The target is an anti-sigma factor antagonist, or possibly one domain of it, from an unclassified Streptomyces. The site combines a strand near its N-terminus with a neighbouring alanine-rich helix.

Target sequence: MDITTTAGPGPGHAVMKLAGELDISTVGDIRAALAAAVTAYRQVVIDLGDLSFCDCSGIGALVAAKNSAARRGTHLTVRNIPDHLARLLHITGTPLPATPGTSLTIGGAAHHFPQGTAA

Starting nanobody: QVQLQESGGGLVQAGGSLRLSCAASGRTSSIIQIGWFRQAPGKEREFVTAIGWKIRYRNYADSVKGRFTISRDNAKNTAYLQMNSLKPEDTAVYYCAGNTSGLSPFEEDFDYWGQGTQVTVSS

In silico complex, binder last:
Amino acid sequence: MDITTTAGPGPGHAVMKLAGELDISTVGDIRAALAAAVTAYRQVVIDLGDLSFCDCSGIGALVAAKNSAARRGTHLTVRNIPDHLARLLHITGTPLPATPGTSLTIGGAAHHFPQGTAA
Amino acid sequence: QVQLQESGGGLVQAGGSLRLSCAASGRTSSIIQIGWFRQAPGKEREFVTAIGWKIRYRNYADSVKGRFTISRDNAKNTAYLQMNSLKPEDTAVYYCAGNTSGLSPFEEDFDYWGQGTQVTVSS
């Protein structure tokens, strides 16, 4: 698992790219990096384009980051969701935030996105 | 308890390259990340890049993205900053810094600092 953050474009903005496998063996490092980004920046984009695998522990980390961002007033969004993760999110009823979300469920049935997105 | 020593600074023409090294000694097991900061004449010190010491984590300032690459060699307790496509605005004293508390781009969270190495990019 490789985690690369780039500050910008613009002040308080960062893009965090996650490459490789997001699972129980890597989730601790991912949680630490997400917490740091949410603390340091006002807007965080998580790029999942090179994510080769994600399980429920990985979804939990992303949801925790979203909840932490909401508490701090940080705008957190996700882009380039790979097909395998999209299928897992559908099965678990867990929407990933494309905008500042007000609802997100782990292991539940709630499925909520703001209106039609072009991710 | 951690000592950091920079090397590799110097004078280079615009468009050129330099590689800086940051050798860590002492209680290096306490390091969470190594960062590079720079201070140009008349400017405040600014974050350039950082690397996780034990995890595969990198952070780049937007102004250096795509031109600078940070790496590390665990066997030598050394972090490296490869600077390519250098510009006159990259002229600064470059500082290596160690953070033992967590991951952060903010200089106030870095506990240990090297003495700095001058990088001068001529036009």
């Amino acid at each position: 698992m490789d985690i690369t953050t780039t500050a910008g474009p613009g002040p308080g903005h960062a893009v965090m790219k996650l490459a490789g496998e997001l699972d129980i063996s890597t989730v601790g490092d991912i949680r630490a990096a997400l917490a740091a980004a949410v603390t340091a920046y006002r807007q965080v984009v998580i790029d999942l384009g090179d994510l080769s695998f994600c399980d429920c522990s990985g979804i939990g980390a992303l949801v925790a980051a979203k909840n932490s961002a909401a508490r701090r007033g940080t705008h957190l969004t996700v882009r380039n969701i790979p097909d395998h993760l999209a299928r897992l999110l559908h099965i678990t009823g867990t929407p990933l935030p494309a905008t500042p979300g007000t609802s997100l469920t782990i292991g539940g049935a709630a499925h909520h996105f703001p209106q039609g997105t072009a991710a | 308890q951690v000592q950091l020593q920079e090397s590799g600074g110097g004078l280079v023409q615009a468009g050129g390259s330099l590689r800086l090294s940051c050798a860590a000694s002492g209680r290096t097991s306490s390091i969470i990340q190594i960062g590079w900061f720079r201070q140009a004449p008349g400017k405040e010190r600014e974050f350039v890049t950082a690397i996780g010491w034990k995890i595969r984590y990198r952070n780049y300032a937007d102004s250096v993205k795509g031109r600078f690459t940070i790496s590390r060699d665990n066997a030598k307790n050394t972090a490296y900053l490869q600077m390519n496509s250098l510009k006159p605005e990259d002229t600064a004293v470059y500082y290596c810094a160690g953070n033992t508390s967590g991951l952060s781009p903010f200089e106030e969270d870095f506990d240990y600092w090297g003495q700095g190495t001058q990088v001068t990019v001529s036009s």

Numbering runs sequentially along each chain, without an antibody scheme. All structures and binding changes here are computed predictions, not measurements.

At the start, the binder's CDR2 and adjoining framework lie along the target strand. Binder residues Arg56, Arg58, Tyr60 and Asp62 form backbone hydrogen bonds with target Ile3, Thr5 and Ala7, and both arginines pair with target Asp2. CDR3 rests on the target helix at Ala33 and Ala40. Every mutation below is in the binder and is made on the running best, initially this design.

## Variant 1

Would Asn59 to Gly, Leu103 to Met and Pro105 to Leu make the binder better?

Prediction: Probably not; it looks far worse. In CDR2, Asn59 touches target Thr5 and hydrogen-bonds to target Tyr41, while CDR3's Leu103 and Pro105 meet target Ala33 and Ala40. The variant has no reliable pose. Added flexibility in both loops may contribute, but no single mutation can be blamed.

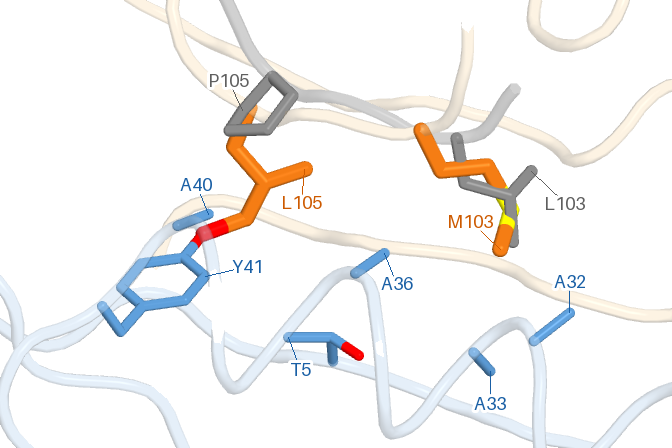
Leu103 to Met and Pro105 to Leu near target Ala33, Ala36 and Ala40, with old side chains gray, new ones orange and target residues blue. Dashes in these pictures mark polar contacts in a single prediction; some don't hold up in repeat predictions, and the text doesn't count them.

## Variant 2

Which bin suits Ile32 to Thr, Gln33 to Ala and Asn99 to Leu: stronger binder, weaker binder, or no change?

Prediction: Weaker binder, by a wide margin. None of these CDR1 and CDR3 residues steadily touches the target, yet the variant cannot be placed with confidence. The contacts do not explain this; altered loop shape is one possibility.

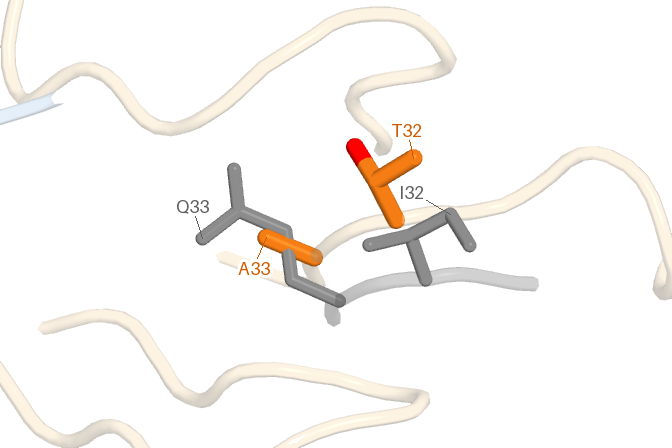
Ile32 to Thr and Gln33 to Ala, with no target residue close enough to draw.

## Variant 3

With Ile31 to Leu and Arg58 to Phe, does the binder hold the target more tightly than the running best?

Prediction: Yes, much more tightly. Position 58 gives up its salt bridge to target Asp2, but the phenylalanine packs against Asp2 and Thr4 and keeps the backbone bonds to Ile3 and Thr5. Binder Arg56 loses contact with target Met1, and position 31 in CDR1 makes no steady contact before or after. A flat ring may cover the strand better than a flexible, charged chain, though Leu31 could also contribute. Both mutations carry forward.

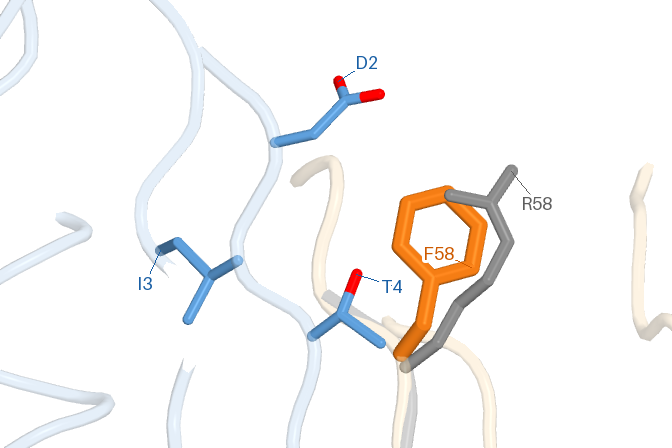
Arg58 to Phe beside target Asp2, Ile3 and Thr4.

## Variant 4

Does Ile55 to Thr improve binding to the target?

Prediction: No, it makes binding far worse. Ile55, in CDR2, packs against target Asp29 on the helix, and with threonine no dependable pose emerges. Threonine keeps the branching but is smaller and polar, so the position may need isoleucine's particular nonpolar shape, even beside an acidic residue.

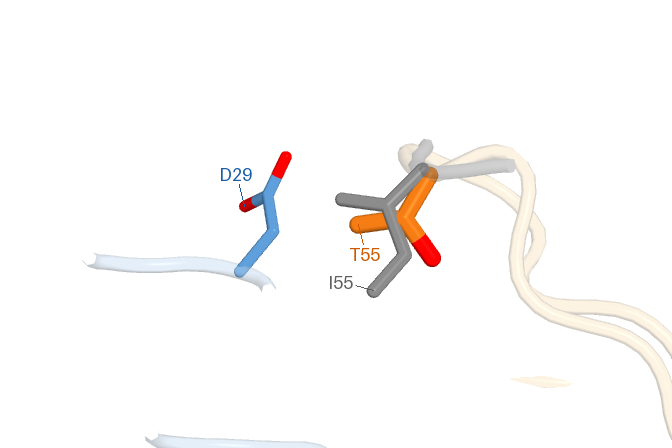
Ile55 to Thr near target Asp29, overlaid on the earlier design's pose.

## Variant 5

Would Phe58 to Gly with Phe106 to Leu count as affinity maturation?

Prediction: No, it erodes affinity sharply. Phe58 covers target Asp2 and Thr4, and Phe106 in CDR3 touches target Ala40. The variant's placement is uncertain. Glycine removes the ring and loosens a backbone that pairs with the target strand, a plausible cause that this pair cannot isolate.

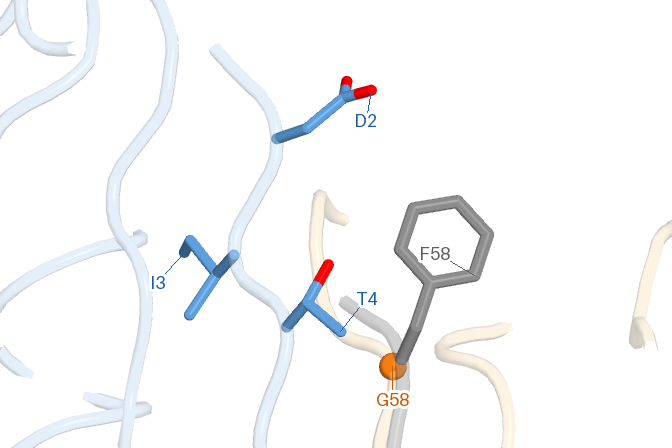
Phe58 to Gly by target Asp2, Ile3 and Thr4, overlaid on the earlier pose.

## Variant 6

In which direction do Arg56 to Ser, Asn59 to Ala and Leu103 to Arg push binding?

Prediction: Steeply downward. The mutations remove the side chains that pair with target Asp2 and Tyr41, and put a charge where leucine meets nonpolar target Ala33. Any of these could explain why no convincing complex forms.

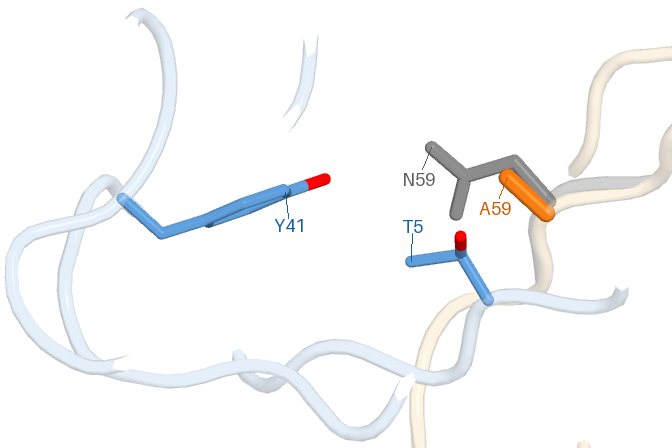
Asn59 to Ala near target Thr5 and Tyr41, overlaid on the earlier pose.

## Variant 7

Would Tyr57 to Trp, Phe58 to Trp and Asn59 to Tyr make the binder better?

Prediction: Probably not; it looks much worse. Tyr57 spans target Ile3 and Ala33, linking strand and helix, while Phe58 and Asn59 follow the strand. Enlarging three consecutive residues leaves no trustworthy pose. Crowding is plausible, though it need not involve all three.

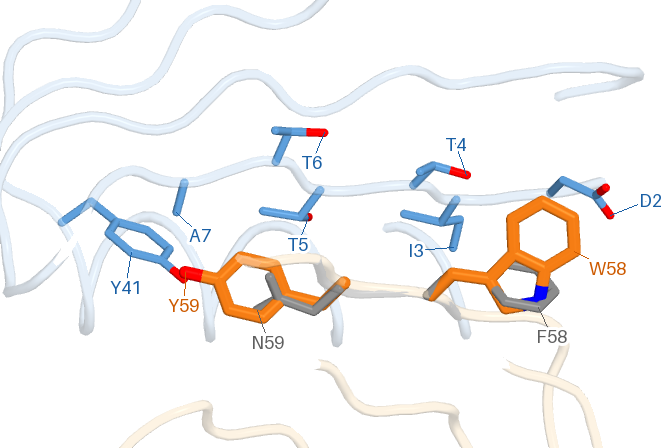
Phe58 to Trp and Asn59 to Tyr near target Asp2 through Ala7 and Tyr41, overlaid on the earlier pose.

## Variant 8

Where does Arg56 to Asp belong: stronger binder, weaker binder, or no change?

Prediction: Much weaker binder. Arg56 packs against target Asp2, forms the remaining salt bridge to it, and bonds through its backbone to target Ile3. With aspartate, the pose becomes unreliable. Replacing attraction with like-charge repulsion is the likely reason, and the earlier serine variant also lacks this positive charge.

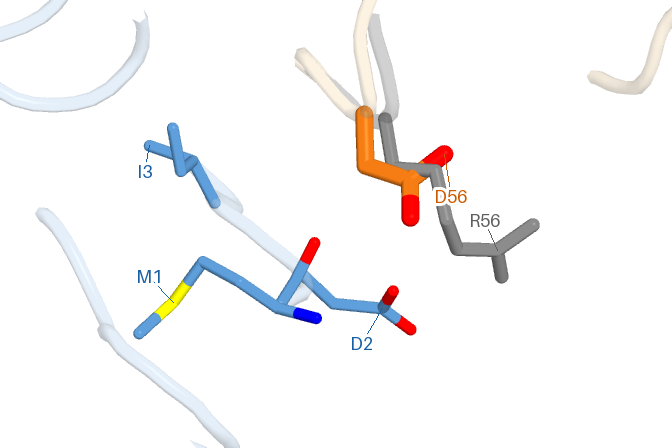
Arg56 to Asp near target Met1, Asp2 and Ile3, overlaid on the earlier pose.

## Variant 9

Does the Gln33 to Leu variant bind the target more tightly than the running best?

Prediction: Yes, it binds more tightly. Neither side chain at this CDR1 position steadily touches the target. Elsewhere, binder Leu103 gains contact with target Ala32, and binder Phe58 loses contact with target Asp2. The benefit seems indirect, perhaps from leucine supporting the neighbouring loops. Leu33 joins the running best.

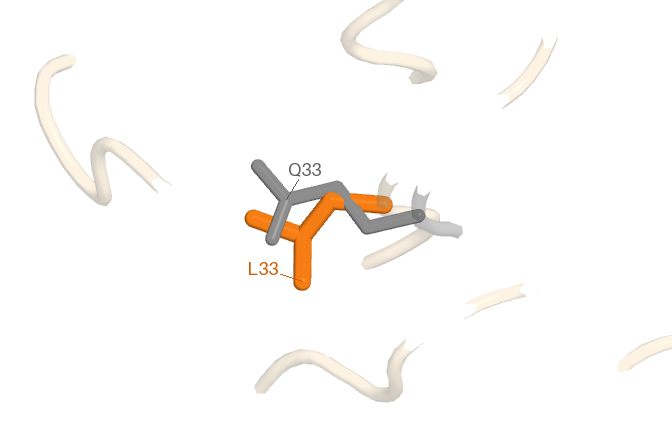
Gln33 to Leu, with no target residue near enough to show.

## Variant 10

Do Ile55 to Met and Pro105 to Val improve binding?

Prediction: No, they make it far worse. The original residues touch opposite ends of the target's helical patch, Asp29 and Ala40, and the variant finds no assured placement. Both replacements are nonpolar, suggesting that shape or rigidity matters at one or both positions.

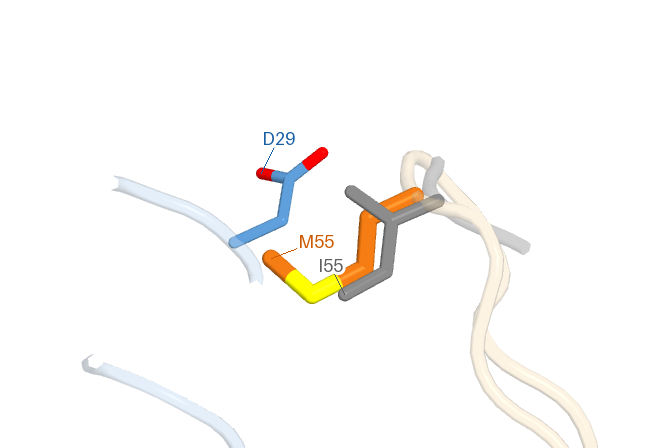
Ile55 to Met near target Asp29, overlaid on the earlier pose.

## Variant 11

Would Phe58 to Arg with Phe106 to Leu be an affinity-maturing change?

Prediction: No, affinity falls a long way. In the running best, Phe58 packs against target Thr4, and Phe106 against target Pro11 and Ala40. The variant yields no credible pose, so there is no sign that arginine restores its old salt bridge. The loss fits a preference for a ring at 58, although the two mutations are not separated.

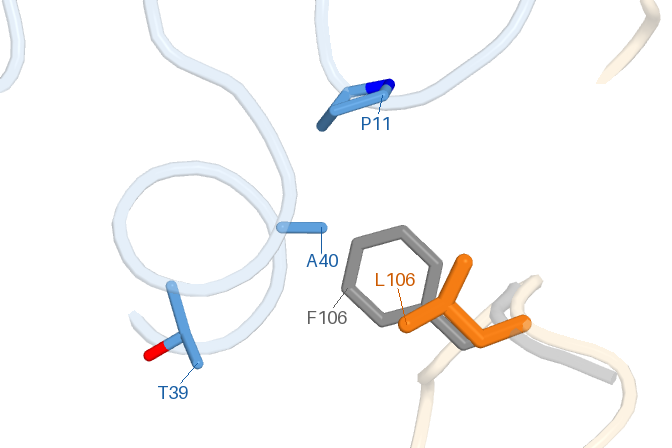
Phe106 to Leu near target Pro11, Thr39 and Ala40, overlaid on the earlier pose.

## Variant 12

Which way does Tyr57 to Met push binding?

Prediction: Far downward. Tyrosine lies against target Ile3 and Ala33, whereas methionine leaves the pose in doubt. A rigid ring of tyrosine's size may fit between strand and helix better than a flexible chain.

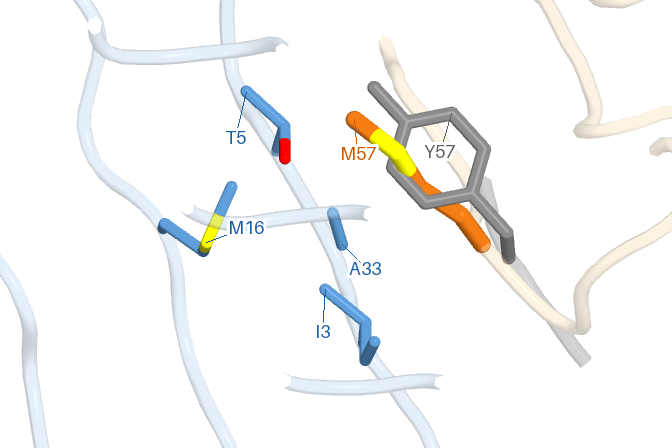
Tyr57 to Met among target Ile3, Thr5, Met16 and Ala33.

## Variant 13

Would Asn59 to Thr make the binder better?

Prediction: Probably not; it looks far worse. Asparagine packs against target Thr5 and hydrogen-bonds to target Tyr41, and the threonine variant has no settled pose. Threonine is also polar, but it is shorter and branches next to the backbone, so reach and shape may be the problem.

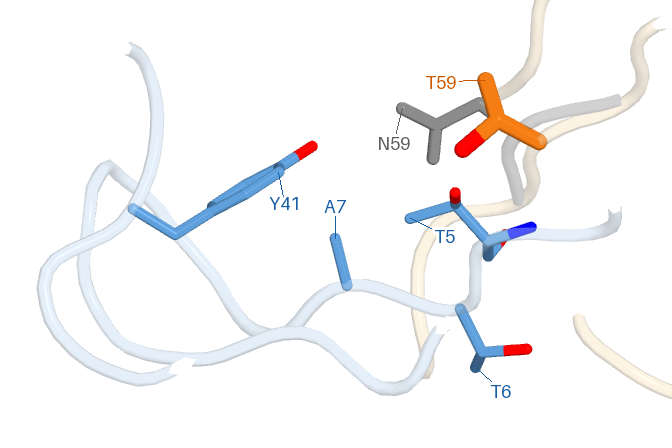
Asn59 to Thr near target Thr5, Thr6, Ala7 and Tyr41, overlaid on the earlier pose.

## Variant 14

Into which bin does Ile32 to Thr fall: stronger binder, weaker binder, or no change?

Prediction: Essentially no change. Neither residue makes steady contact with the target, and the running best keeps isoleucine. This points toward Ala33 or Leu99 as the binder's trouble in variant 2, although the background has since changed.

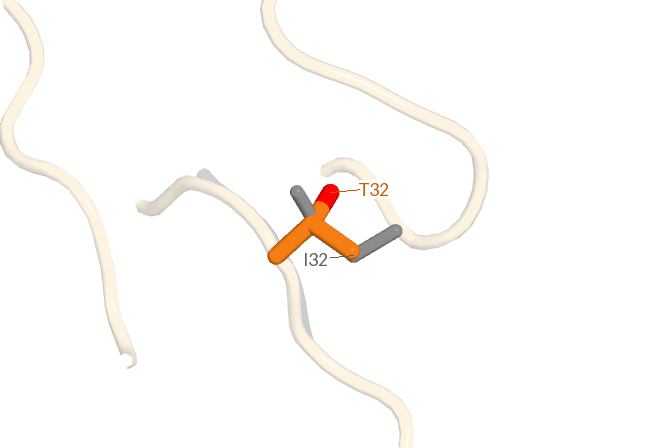
Ile32 to Thr, with no target residue within drawing range.

## Variant 15

With Phe58 to Trp, Asn59 to Leu and Phe106 to Leu, does the binder grip more tightly than the running best?

Prediction: Yes, it binds more tightly. Trp58 packs against target Asp2 instead of Thr4 and retains both backbone bonds. Leu59 keeps the contact with target Thr5 but gives up the hydrogen bond to Tyr41. Leu106 holds target Ala40 without Pro11, and binder Tyr60 stops touching target Thr4.

Leucine resembles asparagine in length and branching, which may explain why it is tolerated at 59. No mutation earns the credit alone, but all three are kept. Trp58 and Leu106 both appear in earlier losing variants, so their partners evidently matter.

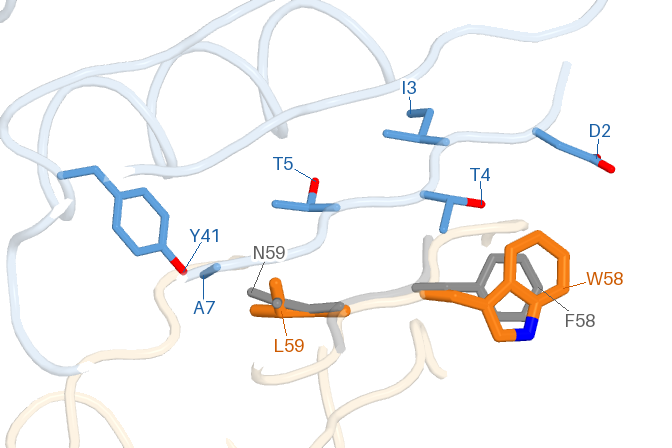
Phe58 to Trp and Asn59 to Leu beside target Asp2, Thr4, Thr5 and Tyr41.

## What the predictions favor

Variant 15 is the overall best, with a confidently modelled interface and far better predicted binding than the start. It carries Ile31 to Leu, Gln33 to Leu, Arg58 to Trp, Asn59 to Leu and Phe106 to Leu.

Final sequence: QVQLQESGGGLVQAGGSLRLSCAASGRTSSLILIGWFRQAPGKEREFVTAIGWKIRYWLYADSVKGRFTISRDNAKNTAYLQMNSLKPEDTAVYYCAGNTSGLSPLEEDFDYWGQGTQVTVSS

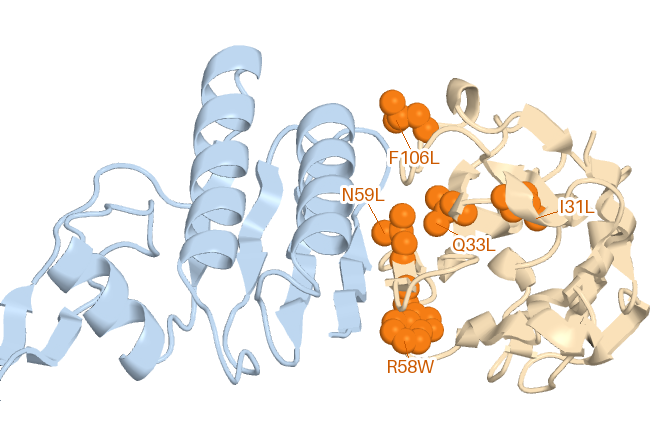
The whole final complex, with the target pale blue, the binder pale orange and side chains that differ from the start as orange spheres.

The predictions favor a binder whose backbone at 56, 58, 60 and 62 pairs with the target strand. Along it, they favor positive Arg56 facing target Asp2, an aromatic ring at 58, and a side chain shaped like asparagine or leucine at 59, against target Thr5.

Toward the helix, the best design keeps Ile55 on target Asp29 and Tyr57 across target Ile3 and Ala33. Nonpolar Leu103, Pro105 and Leu106 cover the target's alanines, though none is tested alone. Away from the interface, leucine is preferred to glutamine at binder position 33.

The clearest things to avoid in the binder are threonine at 55 or 59, aspartate at 56 and methionine at 57, each predicted to weaken binding greatly on its own. Glycine at 58 or 59, charge at 103, replacing Pro105, and enlarging 57 through 59 with aromatics are also suspect, but that evidence comes only from combined mutations.